Side-chain substitutions in a minibinder against a DNA packaging protein

The starting design was a helical minibinder of 91 residues, modelled against a largely helical surface of the DNA packaging protein from Caldanaerobacter subterraneus.

Target sequence: MVIDLNLVKKYLRIDDGYTDEDDLIQLMVNNAITYMENAGVIIDETNEKQVQLAQLLVLVLVSDWYENRTLMTDKTSEKVRDIVQSILFQLKY

Starting binder: SEELREYLEVEKVIDIFFDALHVKRETLSPEAIEIMVQMVRNQAAGYPEAQQVVEEFEQLAEEILSGKEISDEEYEARRAARRARRAAKAQ

Co-folded model of the target and the binder:
Amino acid sequence: MVIDLNLVKKYLRIDDGYTDEDDLIQLMVNNAITYMENAGVIIDETNEKQVQLAQLLVLVLVSDWYENRTLMTDKTSEKVRDIVQSILFQLKY
Amino acid sequence: SEELREYLEVEKVIDIFFDALHVKRETLSPEAIEIMVQMVRNQAAGYPEAQQVVEEFEQLAEEILSGKEISDEEYEARRAARRARRAAKAQ
């Protein structure tokens, strides 16, 4: 599954001409995809609902990690964890 | 207060859904939008303070489903107003 970096930057409100953090954001996207794979998610690329929910989960994870990058915190809030689990449930069942 | 912090975290999660809904508005299927609405409702359950925010999300979803065009400028104005109300509650 491919996630458009420009879409992620638009979501994060990062100017498309500001590329200093592109490698960091791409790493977060890749980590989010790995997280889904390790959780047992298998995406049928022809299933529009699954693709859209997987993209939403990536955006949720990247948004949380990006917001926390300068605070050096490893805490994901309970509310973020709850929504991540809800999306995972939809993707698996 | 701890209860206020929990509510503010709920609003932050819902902000992610607002932005995802707007950014992806031309590609999201009606089924995906309905699932997003249910997830927002579930996140807000138990927080009466979130009722206005949930209604705003439902309105945006319905506007998108009906084919209404919402410019980036209008979306950002709505977002700014929502976030200003949140900041006022945090005081």
């Amino acid at each position: 599954m491919v996630i458009d970096l420009n879409l992620v930057k638009k979501y994060l409100r990062i100017d498309d001409g500001y590329t200093d953090e592109d490698d960091l954001i791409q790493l977060m996207v890749n980590n989010a995809i790995t997280y889904m794979e390790n959780a047992g998610v298998i995406i049928d690329e022809t299933n529009e609902k699954q693709v859209q929910l997987a993209q939403l989960l990536v955006l949720v994870l990247v948004s949380d990690w990006y917001e926390n990058r300068t605070l050096m915190t490893d805490k994901t809030s309970e509310k973020v964890r709850d929504i991540v689990q809800s999306i995972l449930f939809q993707l698996k069942y | 207060s701890e209860e206020l912090r929990e509510y503010l975290e709920v609003e932050k999660v819902i902000d992610i859904f607002f932005d995802a809904l707007h950014v992806k508005r031309e590609t999201l299927s009606p089924e995906a939008i309905e699932i997003m609405v249910q997830m927002v409702r579930n996140q807000a359950a138990g927080y009466p303070e979130a009722q206005q925010v949930v209604e705003e999300f439902e309105q945006l979803a319905e506007e998108i489903l009906s084919g209404k065009e919402i410019s980036d400028e209008e979306y950002e104005a709505r977002r700014a107003a929502r976030r200003a109300r949140r900041a006022a509650k945090a005081q």

The binder's first two helices covered a hydrophobic patch that included target L53, L56, V60, I83 and I87, and the loop between them hydrogen-bonded to target Q52. Around that patch the binder met target Y11 and the basic residues K10, R13, K49 and K79, with its fourth helix reaching R13. All structures and binding effects described here were computed, and none was measured.

The first mutant combined F17→Y and E76→Q. Binder F17, in the first helix, lay against target L56 and I83, while E76, in the fourth, formed a salt bridge with target R13. The predicted verdict was roughly neutral for binding, so the starting sequence remained the working design. The binder sat differently, with Y17 keeping L56 but leaving I83, and Q76 finding no steady partner. The shift may have accommodated the added hydroxyl.

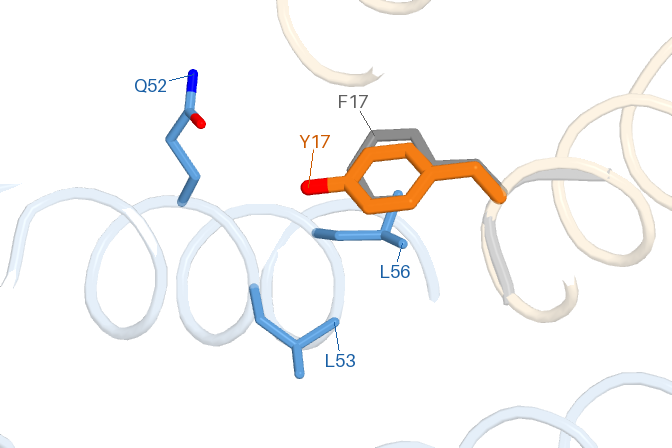
F17→Y beside target Q52, L53 and L56, with the old binder laid onto the new pose, the old side chain gray, the new one orange and target residues blue. Dashes in these pictures mark polar contacts in a single prediction; a bond that most other predictions lack is treated as absent in the text.

Next came Q43→I and Y47→F. Binder Q43, in the second helix, touched target I83, and Y47, in the following loop, hydrogen-bonded to target K79. Predicted target engagement was greatly reduced. The binder could not be placed reliably. Phenylalanine lacks tyrosine's hydroxyl, which suggests a lost hydrogen bond, but the branched isoleucine could equally have been responsible.

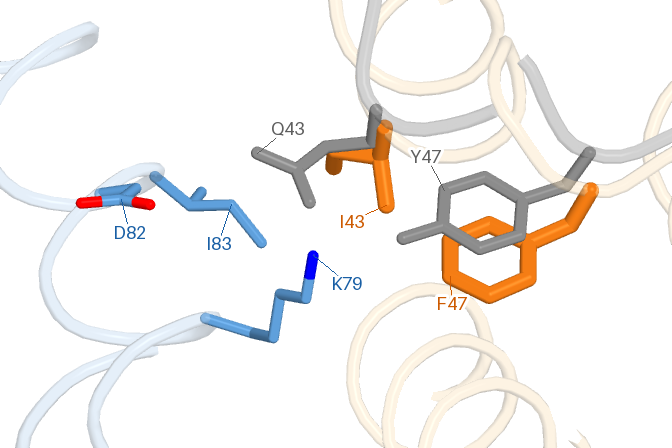
Q43→I and Y47→F with target K79, D82 and I83.

A20→G and K24→A shortened two side chains in the first helix, where A20 grazed target Y11, L56 and L59, and K24 hydrogen-bonded to target Q55. Carrying these, the binder was impaired in predicted binding. Its position was uncertain, so I can only infer a cost from removing the lysine's reach or loosening the helix with glycine.

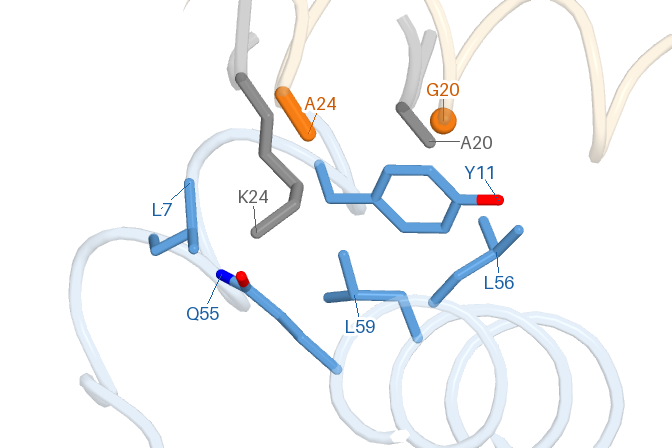
A20→G and K24→A among target Y11, Q55, L56 and L59.

Y47→P and Y75→Q replaced the binder's loop tyrosine, bonded to target K79, and a fourth-helix tyrosine that just brushed target R13. If I had to sum up the prediction briefly, it would be much worse. No dependable arrangement emerged. Proline cannot supply the tyrosine's hydrogen bond and may have distorted the loop, although its effect was not isolated.

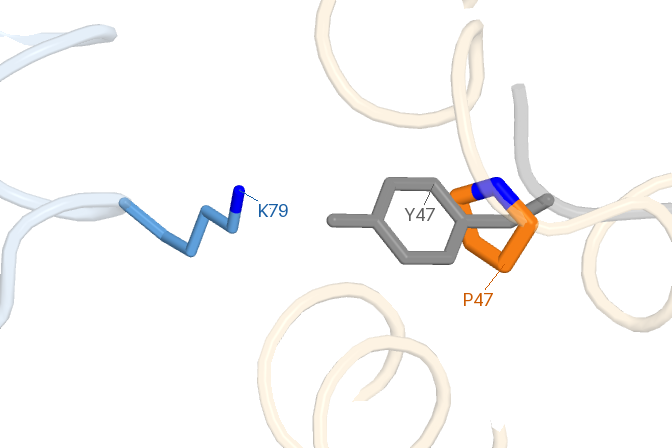
Y47→P near target K79, with the mutant laid onto the earlier pose.

Another mutant paired D19→E with Q43→R. Binder D19, in the first helix, rested on target Y11 and formed a salt bridge with R13, while binder Q43 met target I83. The binder bearing them was predicted to underperform the working design, and its placement was unclear. Glutamate keeps the charge but may have been too long, and arginine may have been unwelcome near target K79.

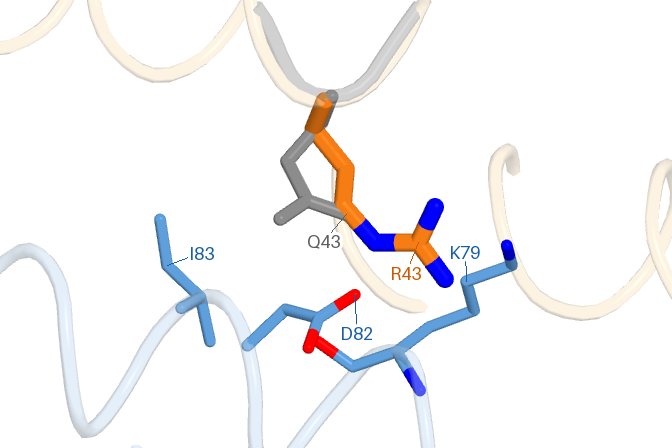
Q43→R near target K79, D82 and I83, superimposed on the earlier pose.

S29→T came with Q43→H. Binder S29, in the loop after the first helix, held target Q52 through backbone and side-chain hydrogen bonds, and Q43 lay on target I83. The computed verdict was stabilizing for binding, and this became the working design. T29 now leaned on target E48 in place of those bonds, and H43 touched target K79 as well as I83. Elsewhere, binder D72 gained a salt bridge to target K10, and M39 left target I83. The added methyl and the flat ring plausibly improved packing, but neither can take the credit alone.

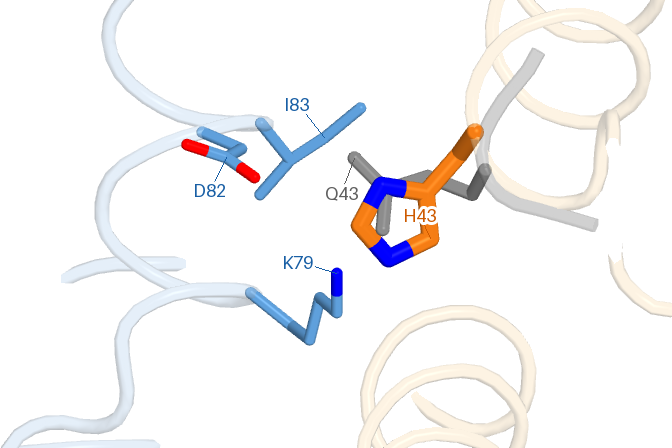
Q43→H alongside target K79, D82 and I83.

On that background, H43→M and D72→L replaced the histidine lying against target K79 and I83 and the fourth-helix aspartate paired with target K10. Modelled engagement fell far below that of the working design, leaving no trustworthy complex to inspect. Leucine cannot form a salt bridge, and flexible methionine may have been a poor substitute for the ring.

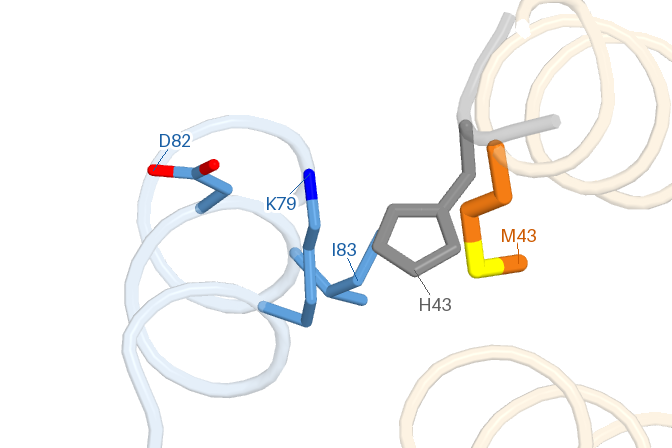
H43→M with target K79, D82 and I83.

E6→S and E31→L removed two binder glutamates. E6, in the first helix, touched target K79, and E31, in the second, lay along target K49 and formed a salt bridge with it. With this pair, the binder was severely impaired in predicted binding. The model did not settle on a placement. Both acids had faced lysines, so lost charge complementarity is a reasonable guess.

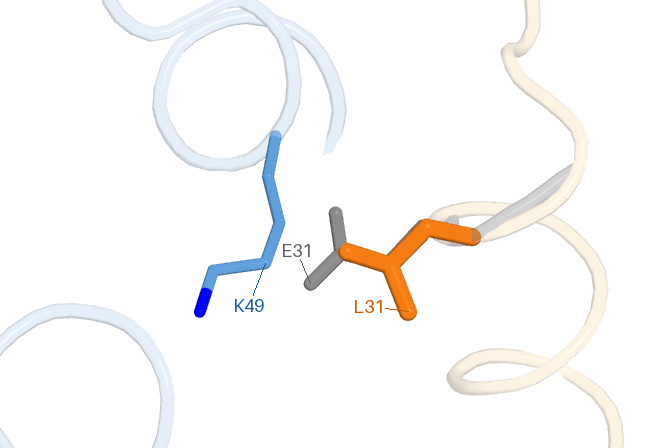
E31→L beside target K49, overlaid on the earlier pose.

F17→K and E31→M changed the binder's phenylalanine on target L56 and I83, together with the glutamate paired with target K49. In short, the prediction was far worse. There was no reliable geometry to read, but burying a charged lysine in a hydrophobic patch is usually costly, and methionine could not preserve the salt bridge.

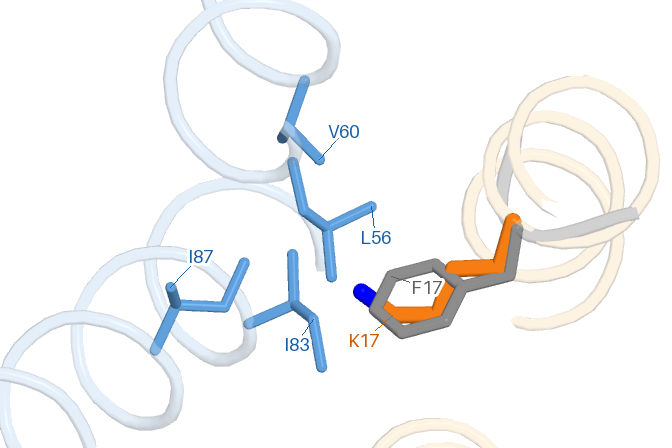
F17→K among target L56, V60, I83 and I87, laid onto the earlier pose.

F17→M was then tried with T27→R. Binder F17 covered target L56 and I83, and loop residue T27 made a backbone hydrogen bond to target Q52. This mutant was predicted to underperform the working design by a wide margin, and it found no convincing position. Methionine is hydrophobic, so the patch may specifically favor an aromatic ring, consistent with the tolerated tyrosine. The arginine may also have contributed.

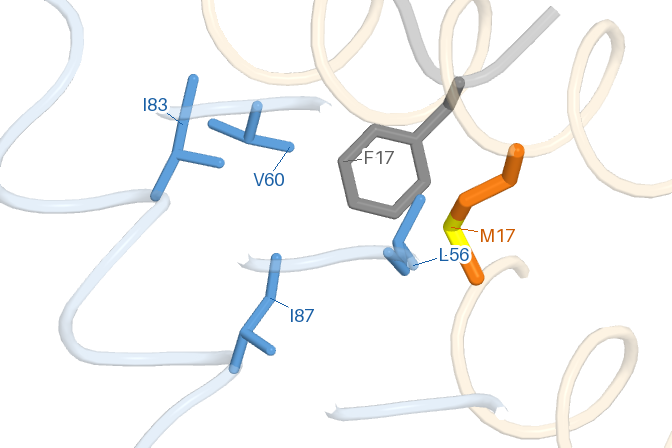
F17→M facing target L56, V60, I83 and I87.

D19→W and M39→N altered the aspartate that met target Y11 and R13 and a second-helix methionine resting on target I87 and Q90. The predicted verdict was strongly destabilizing for binding. How the mutant would sit remained unresolved. Tryptophan put bulk where a charge had been, and asparagine was probably too short and polar to cover I87.

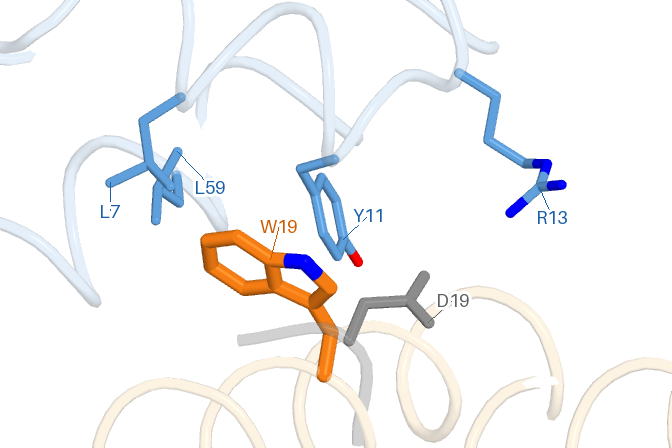
D19→W near target L7, Y11, R13 and L59.

A20→G returned, now with K24→R. Binder A20 lightly contacted target Y11 and L56, while K24 touched target L7 and hydrogen-bonded to Q55. Predicted engagement was comparable to that of the working design, which was kept. G20 made a backbone hydrogen bond to target Y11, and R24 lay against that tyrosine while bonding to target Q55 and the backbone of Q52. Binder D72 lost its bridge to target K10, perhaps offsetting those gains. Glycine was evidently tolerable in this company, which casts suspicion on the earlier K24→A.

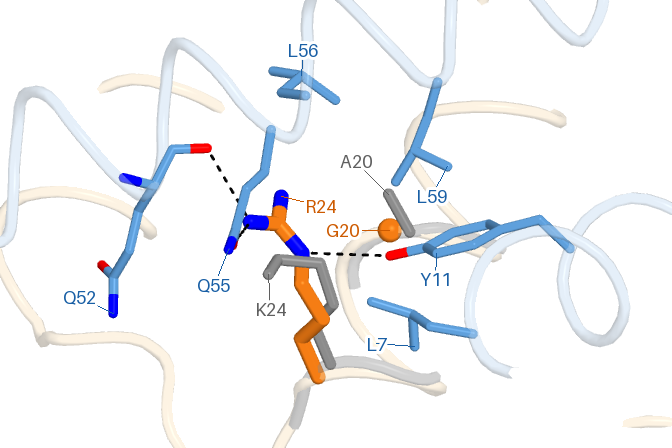
K24→R and A20→G with target Y11, Q52, Q55 and L56.

I16→M and K24→M both fell in the first helix. In the working design, I16 sat against target V60 and S63, and K24 met target L7 and Q55. Carrying the two methionines, the binder was greatly improved in predicted binding and became the working design. M16 reached target V80 and made a backbone hydrogen bond to Y11, while M24 settled against target Q52 and L59. Binder F17 also gained target I87, although R25 came close to the like-charged target K10. Long, flexible, nonpolar side chains probably fitted this surface better, but their separate contributions are unknown.

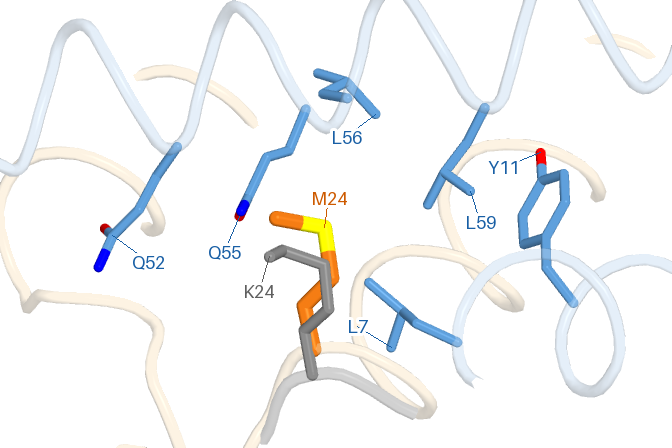
K24→M among target L7, Y11, Q52, Q55, L56 and L59.

From there, E9→I and E31→L replaced a first-helix glutamate lying on target S77 and K79 and the glutamate against target K49. Put simply, predicted binding was much worse. I9 touched target K75, T76 and K79, and L31 stayed on K49. Binder M16 picked up target V60, but V13 lost target V80, and F17 lost target L56 and I87. Removing acids beside the lysines may have shifted the binder and loosened its central packing.

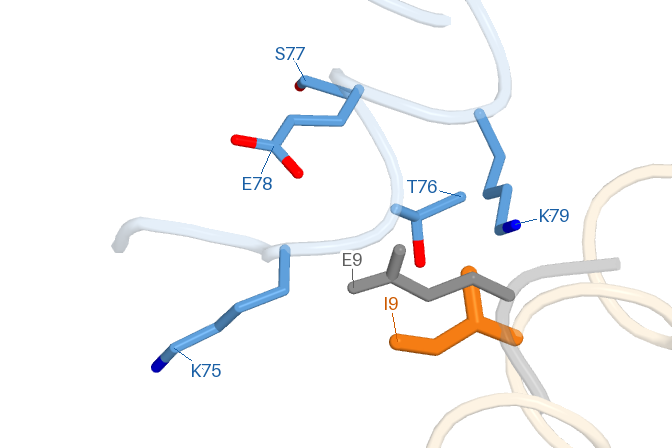
E9→I beside target K75, T76, S77, E78 and K79.

T27→Y accompanied I35→N. Binder T27 bonded through its backbone to target Q52, and I35, in the second helix, contacted target K49, L53 and Q90. The binder bearing these underperformed the working design in the prediction. Y27 kept the backbone bond and added target L7, whereas N35 held only a hydrogen bond to Q90. Binder F17 and M39 both left target I87, with M39 gaining L53, and binder M24 left target Q52. The new polar bond probably did not repay the lost hydrophobic packing.

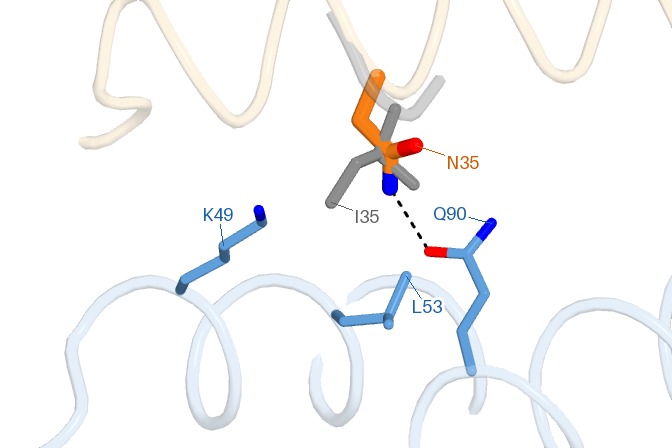
I35→N with target K49, L53 and Q90.

M16→S and A32→L shrank one binder side chain and enlarged another. M16 had touched target V80 and bonded through its backbone to Y11, while A32, in the second helix, sat against target Q52. The computed verdict was heavily destabilizing for binding. S16 retained the backbone bond but not V80, and L32 touched target Q52 and L53. Binder F17, E31 and I35 lost target I87, K49 and L53, respectively. Serine may have left a hollow, and leucine may have wedged the second helix away.

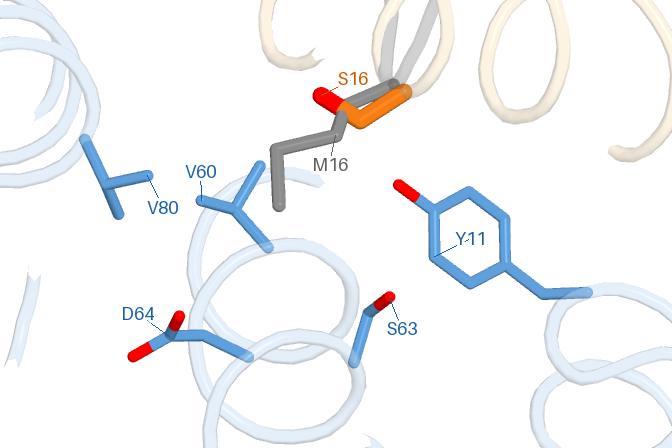
M16→S among target Y11, V60, S63, D64 and V80.

E31→Q and D72→I neutralized the binder's glutamate on target K49 and its aspartate paired with target K10. Predicted engagement was sharply reduced relative to the working design. Q31 only skimmed K49, and I72 had no consistent partner. Binder M16 traded target V80 for V60, and M24 gained target L7, while F17 lost target I87 and D19 lost its bridge to target R13. The acids may have helped to hold the whole binder in register.

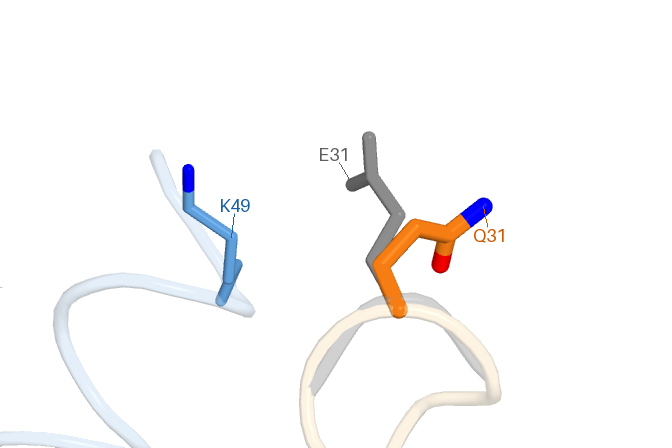
E31→Q next to target K49.

The best design overall carried I16→M, K24→M, S29→T and Q43→H. It was predicted to bind far better than the starting design, and its interface was modelled with confidence.

Final binder: SEELREYLEVEKVIDMFFDALHVMRETLTPEAIEIMVQMVRNHAAGYPEAQQVVEEFEQLAEEILSGKEISDEEYEARRAARRARRAAKAQ

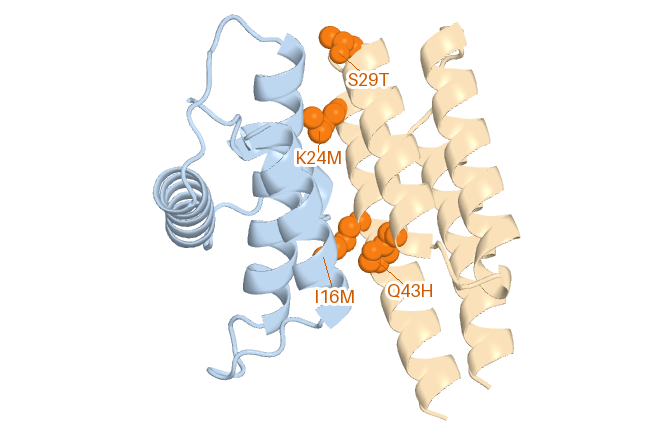
The whole final complex, with the target pale blue, the binder pale orange and the side chains that differ from the start as orange spheres.

For this target, the predictions favor a well-filled hydrophobic center. That means an aromatic ring at binder position 17 over target L56, I83 and I87, supported by binder V13, I35, M36 and M39. They also favor the methionine pair at binder 16 and 24, reaching target V80 and L59. Around the center, the preferred binder has a loop that hydrogen-bonds to target Q52 through T27 and T29, whose bonds were back in the final model. It also keeps a small residue at 32 and sets H43 and Y47 against target K79.

At the basic rim, the predictions favor acids: binder D19 and E76 by target R13, D72 by target K10, E31 by target K49, and E9 by target K79, although E76 was replaced in one neutral mutant. They argue against charged or small polar residues in the center, hydrophobic replacements for the rim acids, and loss of the binder's rings at 17 and 43 or its tyrosine at 47. Because every mutant carried two substitutions, each of these preferences remains an inference from paired changes.